The starting design is a 90-residue helical minibinder that rests its first and fourth helices against an HMA domain-containing protein from Nocardioides.

Target sequence: MDEMELTVSGMSCRRCVREVTARLRDVTGVERVVADPVHSTVHLVGSMTHADVLAAFEGTTYRPVVRRA

Starting design: DAAALAEEAEEILDEAEDALDSGSSGDKFESFFKTFSEIAKAAGQESFVDSFEDVFEKAKNAGDPEEEKKYLDEFLDFIFKLLVFLRAQQ

Here is the predicted structure of the unmutated complex.
């Protein structure tokens, strides 16, 4: 199990959070998605790859950045 | 603890969002209401319970499906506010 944290700009409303989390839950290998709209972060747990996670935002106005520890 | 309550609230809010989109019955939403009420009480925010109880009652008494969906959507907005409050406690 790997963990990954994203900063996602534009994710401050209820529907925005729902759209982002729904897209990420559809990514192969993602087991858990936890969003924090106050800090614009999303925590992921699973076997997902960075490439597949970033691809989930294609065609959207959200701008994900993978945070390094 | 606030972090654990926030995670629970987010997961249940997501389930409630899916239920609203699928047109699920009011019985399911009553279960969500009870769970969120417990979360609000655990967080010391019992006044949130009064706020979303009122909106939930309006949904139950709605005269048509569009009005019902409107009030259920407003109910979820109050739950989102509770989530934001819990995240701010971290």
């Amino acid at each position: 199990m790997d963990e990954m944290e994203l900063t996602v700009s534009g994710m401050s409303c209820r529907r925005c959070v729902r759209e982002v989390t729904a897209r990420l839950r559809d990514v192969t290998g993602v087991e858990r998605v936890v969003a924090d709209p106050v800090h614009s972060t999303v925590h992921l747990v699973g076997s997902m790859t960075h490439a597949d996670v970033l691809a989930a935002f294609e065609g959207t106005t959200y701008r994900p950045v993978v945070r390094r520890a | 603890d606030a972090a654990a309550l926030a995670e629970e609230a987010e997961e249940i809010l997501d389930e409630a969002e899916d239920a609203l989109d699928s047109g699920s019955s009011g019985d399911k939403f009553e279960s969500f209401f009870k769970t969120f009420s417990e979360i609000a009480k655990a967080a010391g925010q019992e006044s949130f319970v009064d706020s979303f109880e009122d909106v939930f009652e309006k949904a139950k008494n709605a005269g048509d499906p569009e009005e019902e969906k409107k009030y259920l959507d407003e109910f979820l907005d109050f739950i989102f506010k509770l989530l934001v409050f819990l995240r701010a406690q971290q």

All structures and changes in binding described here are computed, and none has been measured.

Binder helix 1 presents an acidic stripe. Glu7 and Glu11 pair with target Arg32, Asp14 with target Arg25, and Glu17, Asp18 and Asp21 with target Arg18, while Glu10 hydrogen-bonds to the backbone of target Ala35. From helix 4, Asp73, Leu76 and Asp77 join Glu17 around target Arg14. Further along, binder Phe80 lies against target Cys13, Arg14, Val17 and Pro37, and binder Val84 and Arg87 meet target Val38. Each trial changes the reference, meaning the best design so far, which is initially this one.

The first trial, E11A/D14E/E17R/D77E, gives a large loss in predicted affinity. The variant cannot be placed reliably on the target, so only the old contacts can guide us. All four positions formed salt bridges. Binder Ala11 cannot make one, Glu14 and Glu77 shift their charges outward, and Arg17 puts a positive charge where glutamate paired with target Arg14 and Arg18. Repulsion there is plausible, but simultaneous changes cannot be judged separately.

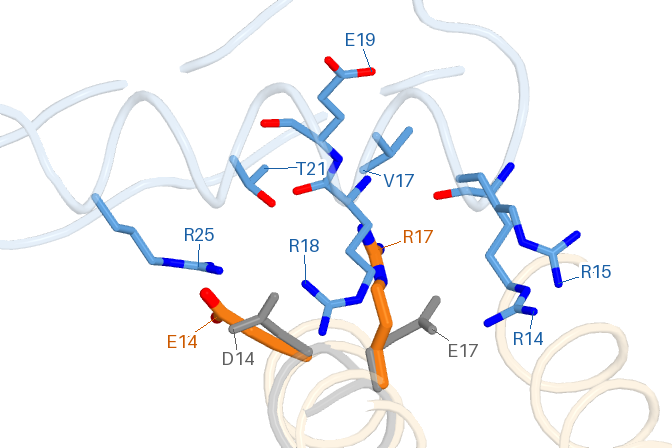
E17R and D14E laid onto the earlier pose near target Arg14, Arg18 and Arg25, with old side chains gray, new ones orange and target residues blue. These views use one predicted model apiece and draw its polar contacts as dashes; the text counts only contacts that most of the models share.

When E17Y/R87N is introduced, the predicted complex is weaker, and its arrangement is uncertain. Tyrosine at binder position 17 cannot replace the salt bridges to target Arg14 and Arg18. Asparagine is shorter than binder Arg87, which hydrogen-bonded to the backbone of target Ala35 and touched Asp36 and Val38. This trial does not tell us which change matters.

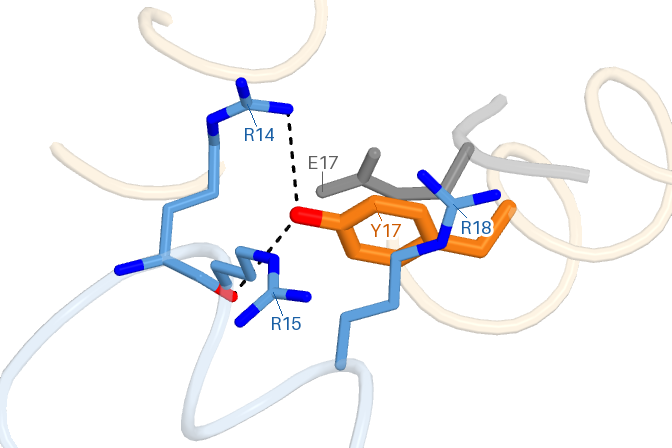
E17Y beside target Arg14, Arg15 and Arg18.

On a computed first look, E10N/L76R/F80W seems to hurt binding badly, and no dependable binding mode emerges. Binder Asn10 may be too short to reach the target backbone, and Arg76 brings a positive charge to where leucine leaned on target Arg14. Tryptophan may also crowd the patch that binder Phe80 covered.

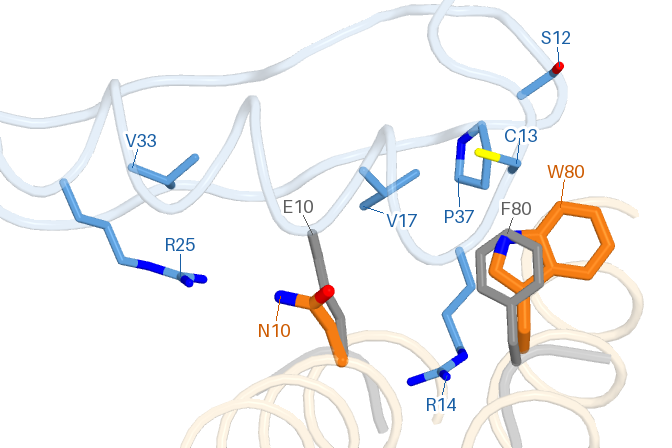
F80W and E10N laid onto the earlier pose, with target Cys13, Arg14, Val17, Val33 and Pro37.

The D21P/F80N variant's predicted binding falls far below the reference, again without a trustworthy placement. Proline removes binder Asp21's salt bridge to target Arg18 and tends to disrupt helices. Asparagine replaces the broad nonpolar ring of binder Phe80 with a small polar group, probably a poor partner for target Val17 and Pro37.

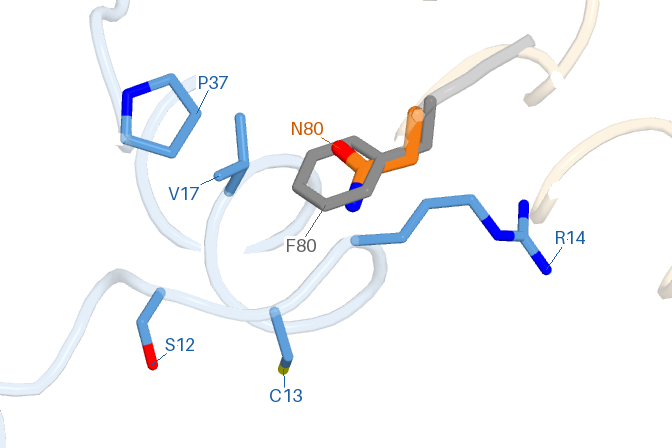
F80N laid onto the earlier pose near target Cys13, Arg14, Val17 and Pro37.

Against the target, E7D/E11Q/D77L is predicted to perform worse than the reference, with its position unresolved. The changes shorten one partner of target Arg32, neutralize the other, and remove the binder acid at 77 that paired with target Arg14. Weaker charge pairing is a reasonable guess, and the starting design remains the reference.

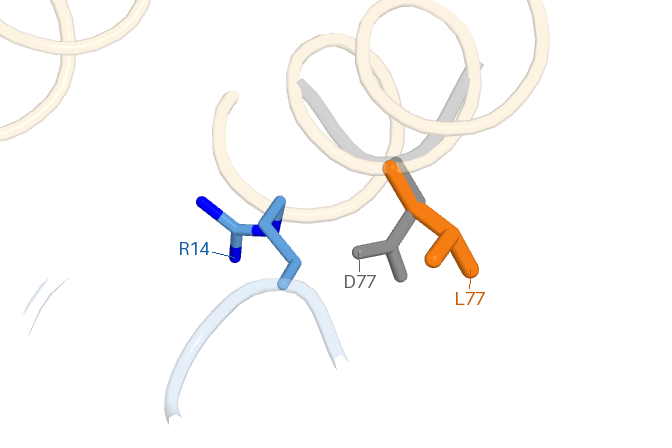
D77L laid onto the earlier pose beside target Arg14.

In the modelling, E10Q/L83M appears to boost binding, and this variant becomes the reference. Binder Gln10 keeps the hydrogen bond to the backbone of target Ala35 and adds one to that of Val33. An amide can both donate and accept hydrogen bonds, which suits the exposed edge of a strand. Meanwhile, flexible binder Met83 reaches target Pro37, whereas leucine made no lasting contact. Either change could be responsible.

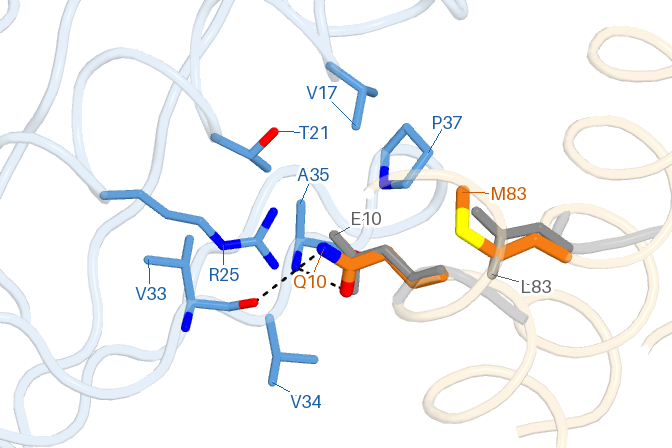
E10Q and L83M with target Val17, Val33, Val34, Ala35 and Pro37.

Next, D73E/M83V brings a loss in predicted affinity and leaves the docking uncertain. Binder Asp73 held target Arg14 through a salt bridge and a backbone hydrogen bond, and the longer glutamate may fit that geometry less well. Valine at 83 probably lacks methionine's reach toward target Pro37.

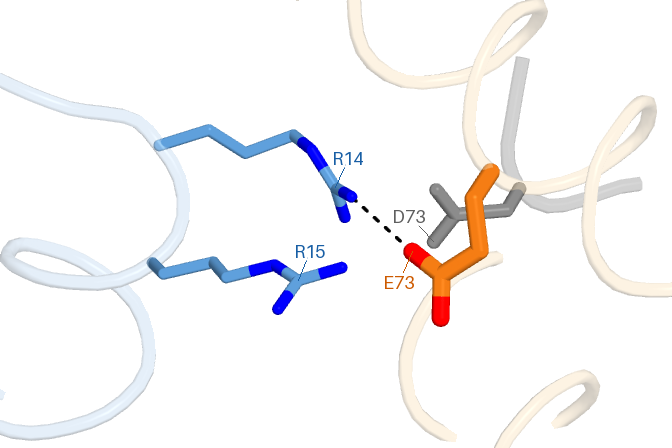
D73E beside target Arg14 and Arg15.

With E11R/R87N, the modelled complex is tighter, and both changes are carried forward. Binder Arg11 gives up the salt bridge to target Arg32 and settles on no other partner, while Asn87 touches target Asp36 and Val38 as arginine did. These contacts do not explain the gain. They do show that the bridge from position 11 is dispensable here, and the return of R87N casts suspicion on E17Y in the earlier pairing, although the background differs.

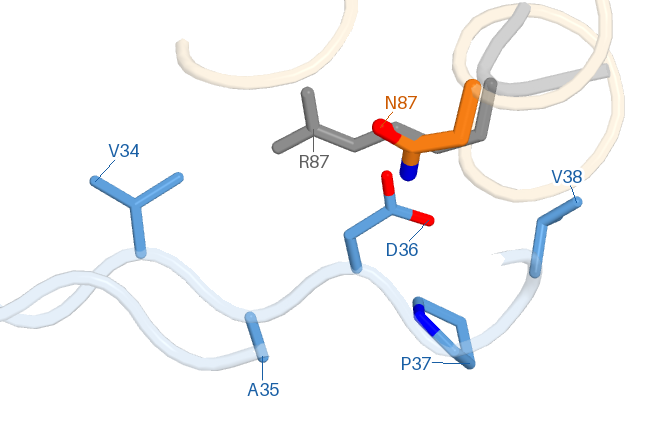
R87N alongside the target segment from Val34 to Val38.

Checked computationally, D14L/P65K/D73N/L76I seems to help binding and gives a new reference. Binder Leu14 trades a salt bridge with target Arg25 for packing against target Arg18 and Thr21. Arginine has a hydrocarbon stem, so nonpolar neighbors can suit it too. Binder Asn73 hydrogen-bonds to target Arg14 in place of the salt bridge, Ile76 keeps leucine's contact with that arginine, and Lys65 stays off the interface. Binder Glu17 also gains packing against target Arg14 and a bridge to Arg18. The benefit belongs to the set as a whole.

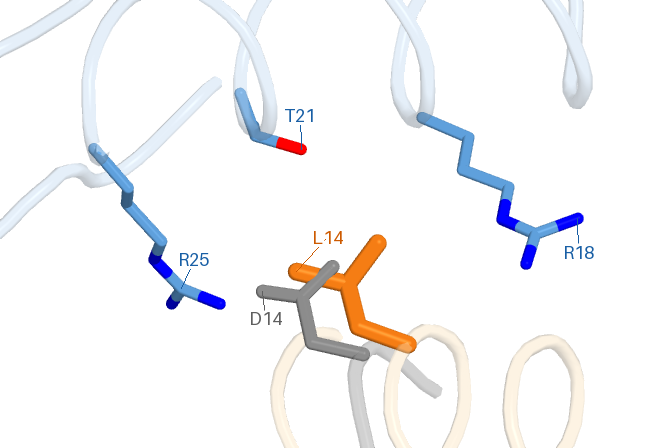
D14L with target Arg18, Thr21 and Arg25.

The N73I/I76Q/Q90L variant's computed binding trails the reference by a wide margin. Binder Ile73 loses the hydrogen bonds to target Arg14 and only grazes it. Gln76 adds a hydrogen bond to that arginine, yet the variant still fares poorly, and position 90 remains peripheral. Elsewhere, binder Glu17 stops packing against target Arg14 and binder Val84 leaves target Val38, despite a new bridge from binder Asp18 to target Arg25. The fit around target Arg14 seems sensitive to which position is polar.

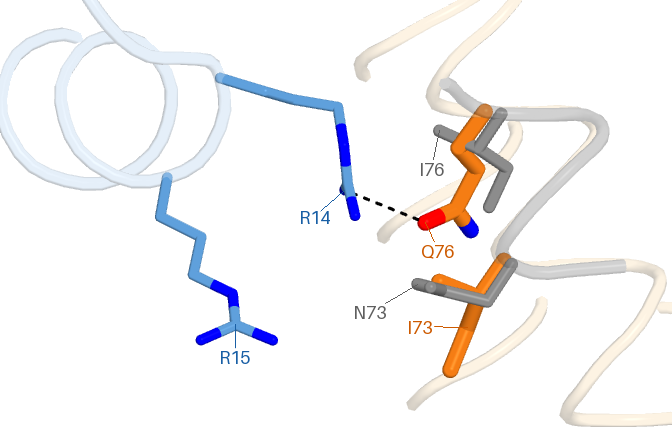
I76Q and N73I beside target Arg14 and Arg15.

Against the target, D77L/A88G is expected to perform far worse than the reference. Binder Leu77 loses the salt bridge and scarcely meets target Arg14, and binder Asn73 loses its backbone hydrogen bond to the same residue. Position 88 only brushes target Val38 before and after, though glycine could loosen the helix. The lost hold on target Arg14 is the more visible explanation.

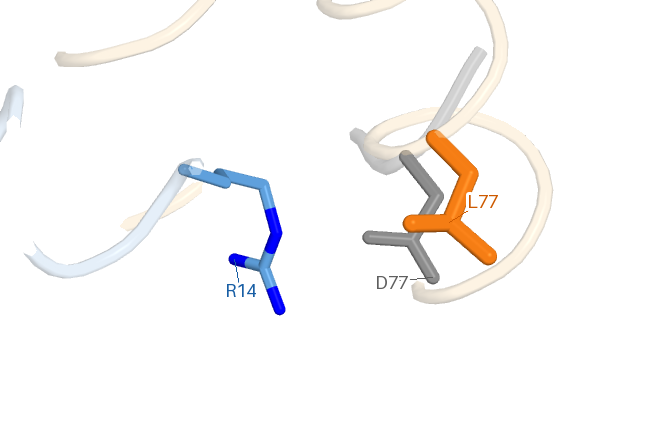
D77L beside target Arg14.

By prediction, Q10T/D21W/Q90L appears to compromise binding severely. Binder Thr10 keeps the backbone hydrogen bond to target Ala35 but loses the one to Val33. Trp21 lies against target Arg18 without pairing with its charge, and Leu90 drifts clear of the target. Binder Leu14 and Asp18 both switch from target Arg18 to Arg25, suggesting that the new contacts are a poor exchange for surrounding Arg18.

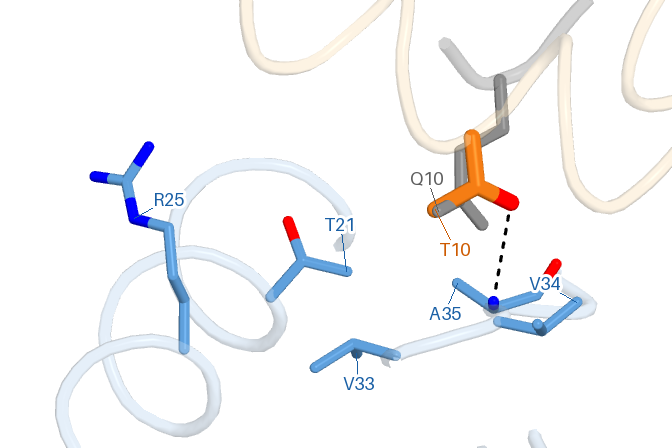
Q10T with target Thr21, Arg25, Val33, Val34 and Ala35.

The combination G26A/D27G/K81R/V84Q yields a gain in predicted affinity and becomes the reference. Only binder position 84 has a persistent contact, with glutamine resting on target Val38 as valine did. Positions 26 and 27 in helix 2 and 81 in helix 4 do not engage the target. An effect on the binder's fold is possible, but the contacts leave the gain unexplained.

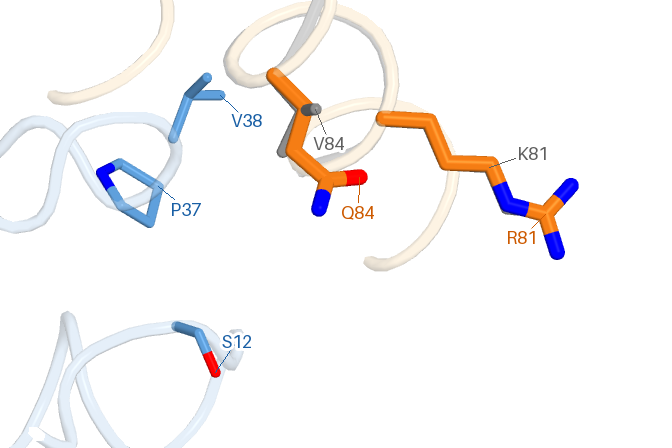
V84Q and K81R near target Ser12, Pro37 and Val38.

When N73D/M83L/Q84V/N87F is introduced, the predicted complex is much weaker. Binder Asp73 restores a salt bridge to target Arg14, Val84 still touches target Val38, and Phe87 spreads along the target from Val34 to Val38. The clear loss is at binder position 83, where leucine no longer reaches target Pro37. That may contribute, but the firmer lesson is that more contact need not mean better predicted binding.

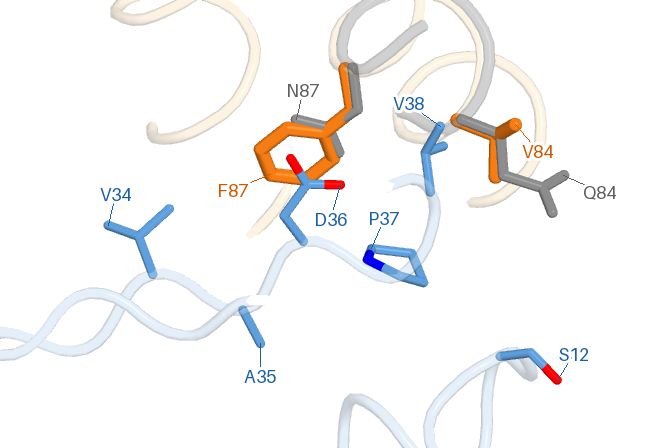
N87F and Q84V with target Ser12 and the segment from Val34 to Val38.

A computed pass on E7D/L13V/D21H suggests that it hurts binding greatly, and the binder's placement is unclear. Binder Asp7 has less reach toward target Arg32 and Val34 than glutamate. Val13 shortens a side chain that touched target Arg14 and is less suited to a helix. Histidine, usually neutral, is unlikely to replace binder Asp21's salt bridge to target Arg18.

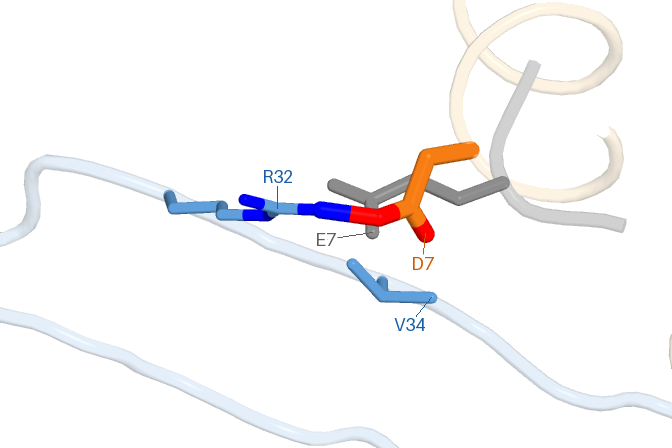
E7D beside target Arg32 and Val34.

The D1S/E15R/F52L variant outperforms the reference in predicted binding, so its changes are kept. They lie at the binder's N terminus, in helix 1 and in helix 3, and none holds a contact with the target before or after. Any effect is presumably indirect, perhaps through helix packing or overall charge.

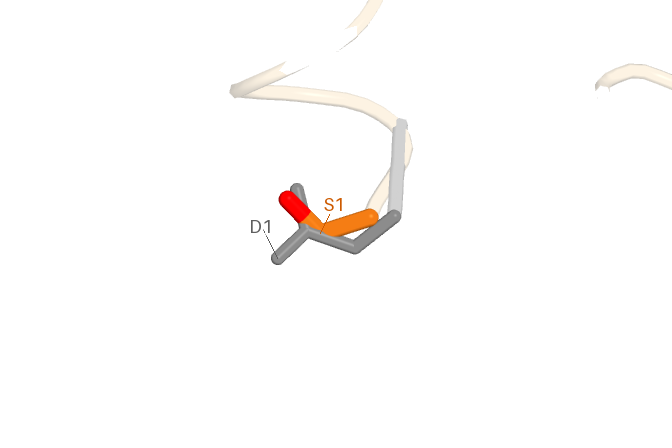
D1S, with no target residue close enough to be drawn.

Against the target, D54A/D64S performs about on par with the reference in the predictions. Both binder aspartates, in helix 3 and a loop, lie outside the interface, as do their replacements. That fits a neutral result, and the changes are not kept.

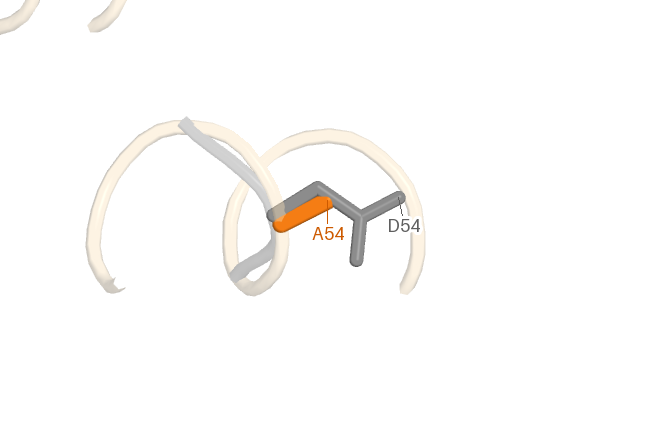
D54A, with no target residue near enough to show.

The best design overall is therefore the D1S/E15R/F52L variant, which also carries E10Q/L83M, E11R/R87N, D14L/P65K/D73N/L76I and G26A/D27G/K81R/V84Q. Its predicted binding is far better than that of the start, and its interface is modelled with confidence.

Final design: SAAALAEEAQRILLRAEDALDSGSSAGKFESFFKTFSEIAKAAGQESFVDSLEDVFEKAKNAGDKEEEKKYLNEFIDFIFRLMQFLNAQQ

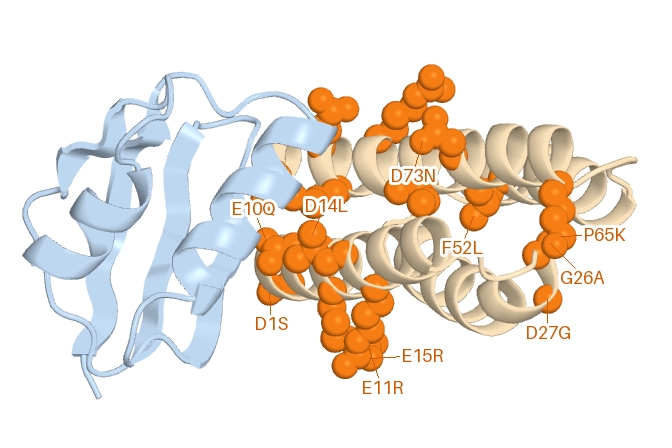
The final complex, with the target pale blue, the binder pale orange and side chains that differ from the start as orange spheres.

The predictions favor a binder that surrounds target Arg14 and Arg18 with a mix of acidic, polar and nonpolar side chains. Around target Arg14, that means Glu17 and Asp77 for charge, Asn73 for hydrogen bonds and Ile76 for packing. Target Arg18 takes binder Asp18 and Asp21 as salt-bridge partners, with Leu14 and Glu17 alongside. The target's strands are served by binder Glu7, reaching Arg32, and Gln10, bonding to the backbone of Val33 and Ala35. The nonpolar patch around target Cys13, Val17 and Pro37 suits binder Phe80 and the long, flexible Met83, while amides at 84 and 87 sit comfortably by target Val38.

Because changes always came in groups, these preferences are inferences. With that caution, the predictions argue against replacing the binder's acids at 17, 21 and 77, shortening the side chains at 7, 10 and 83, or swapping out Phe80. They do not favor keeping every salt bridge, since the best design does without those from binder positions 11, 14 and 73.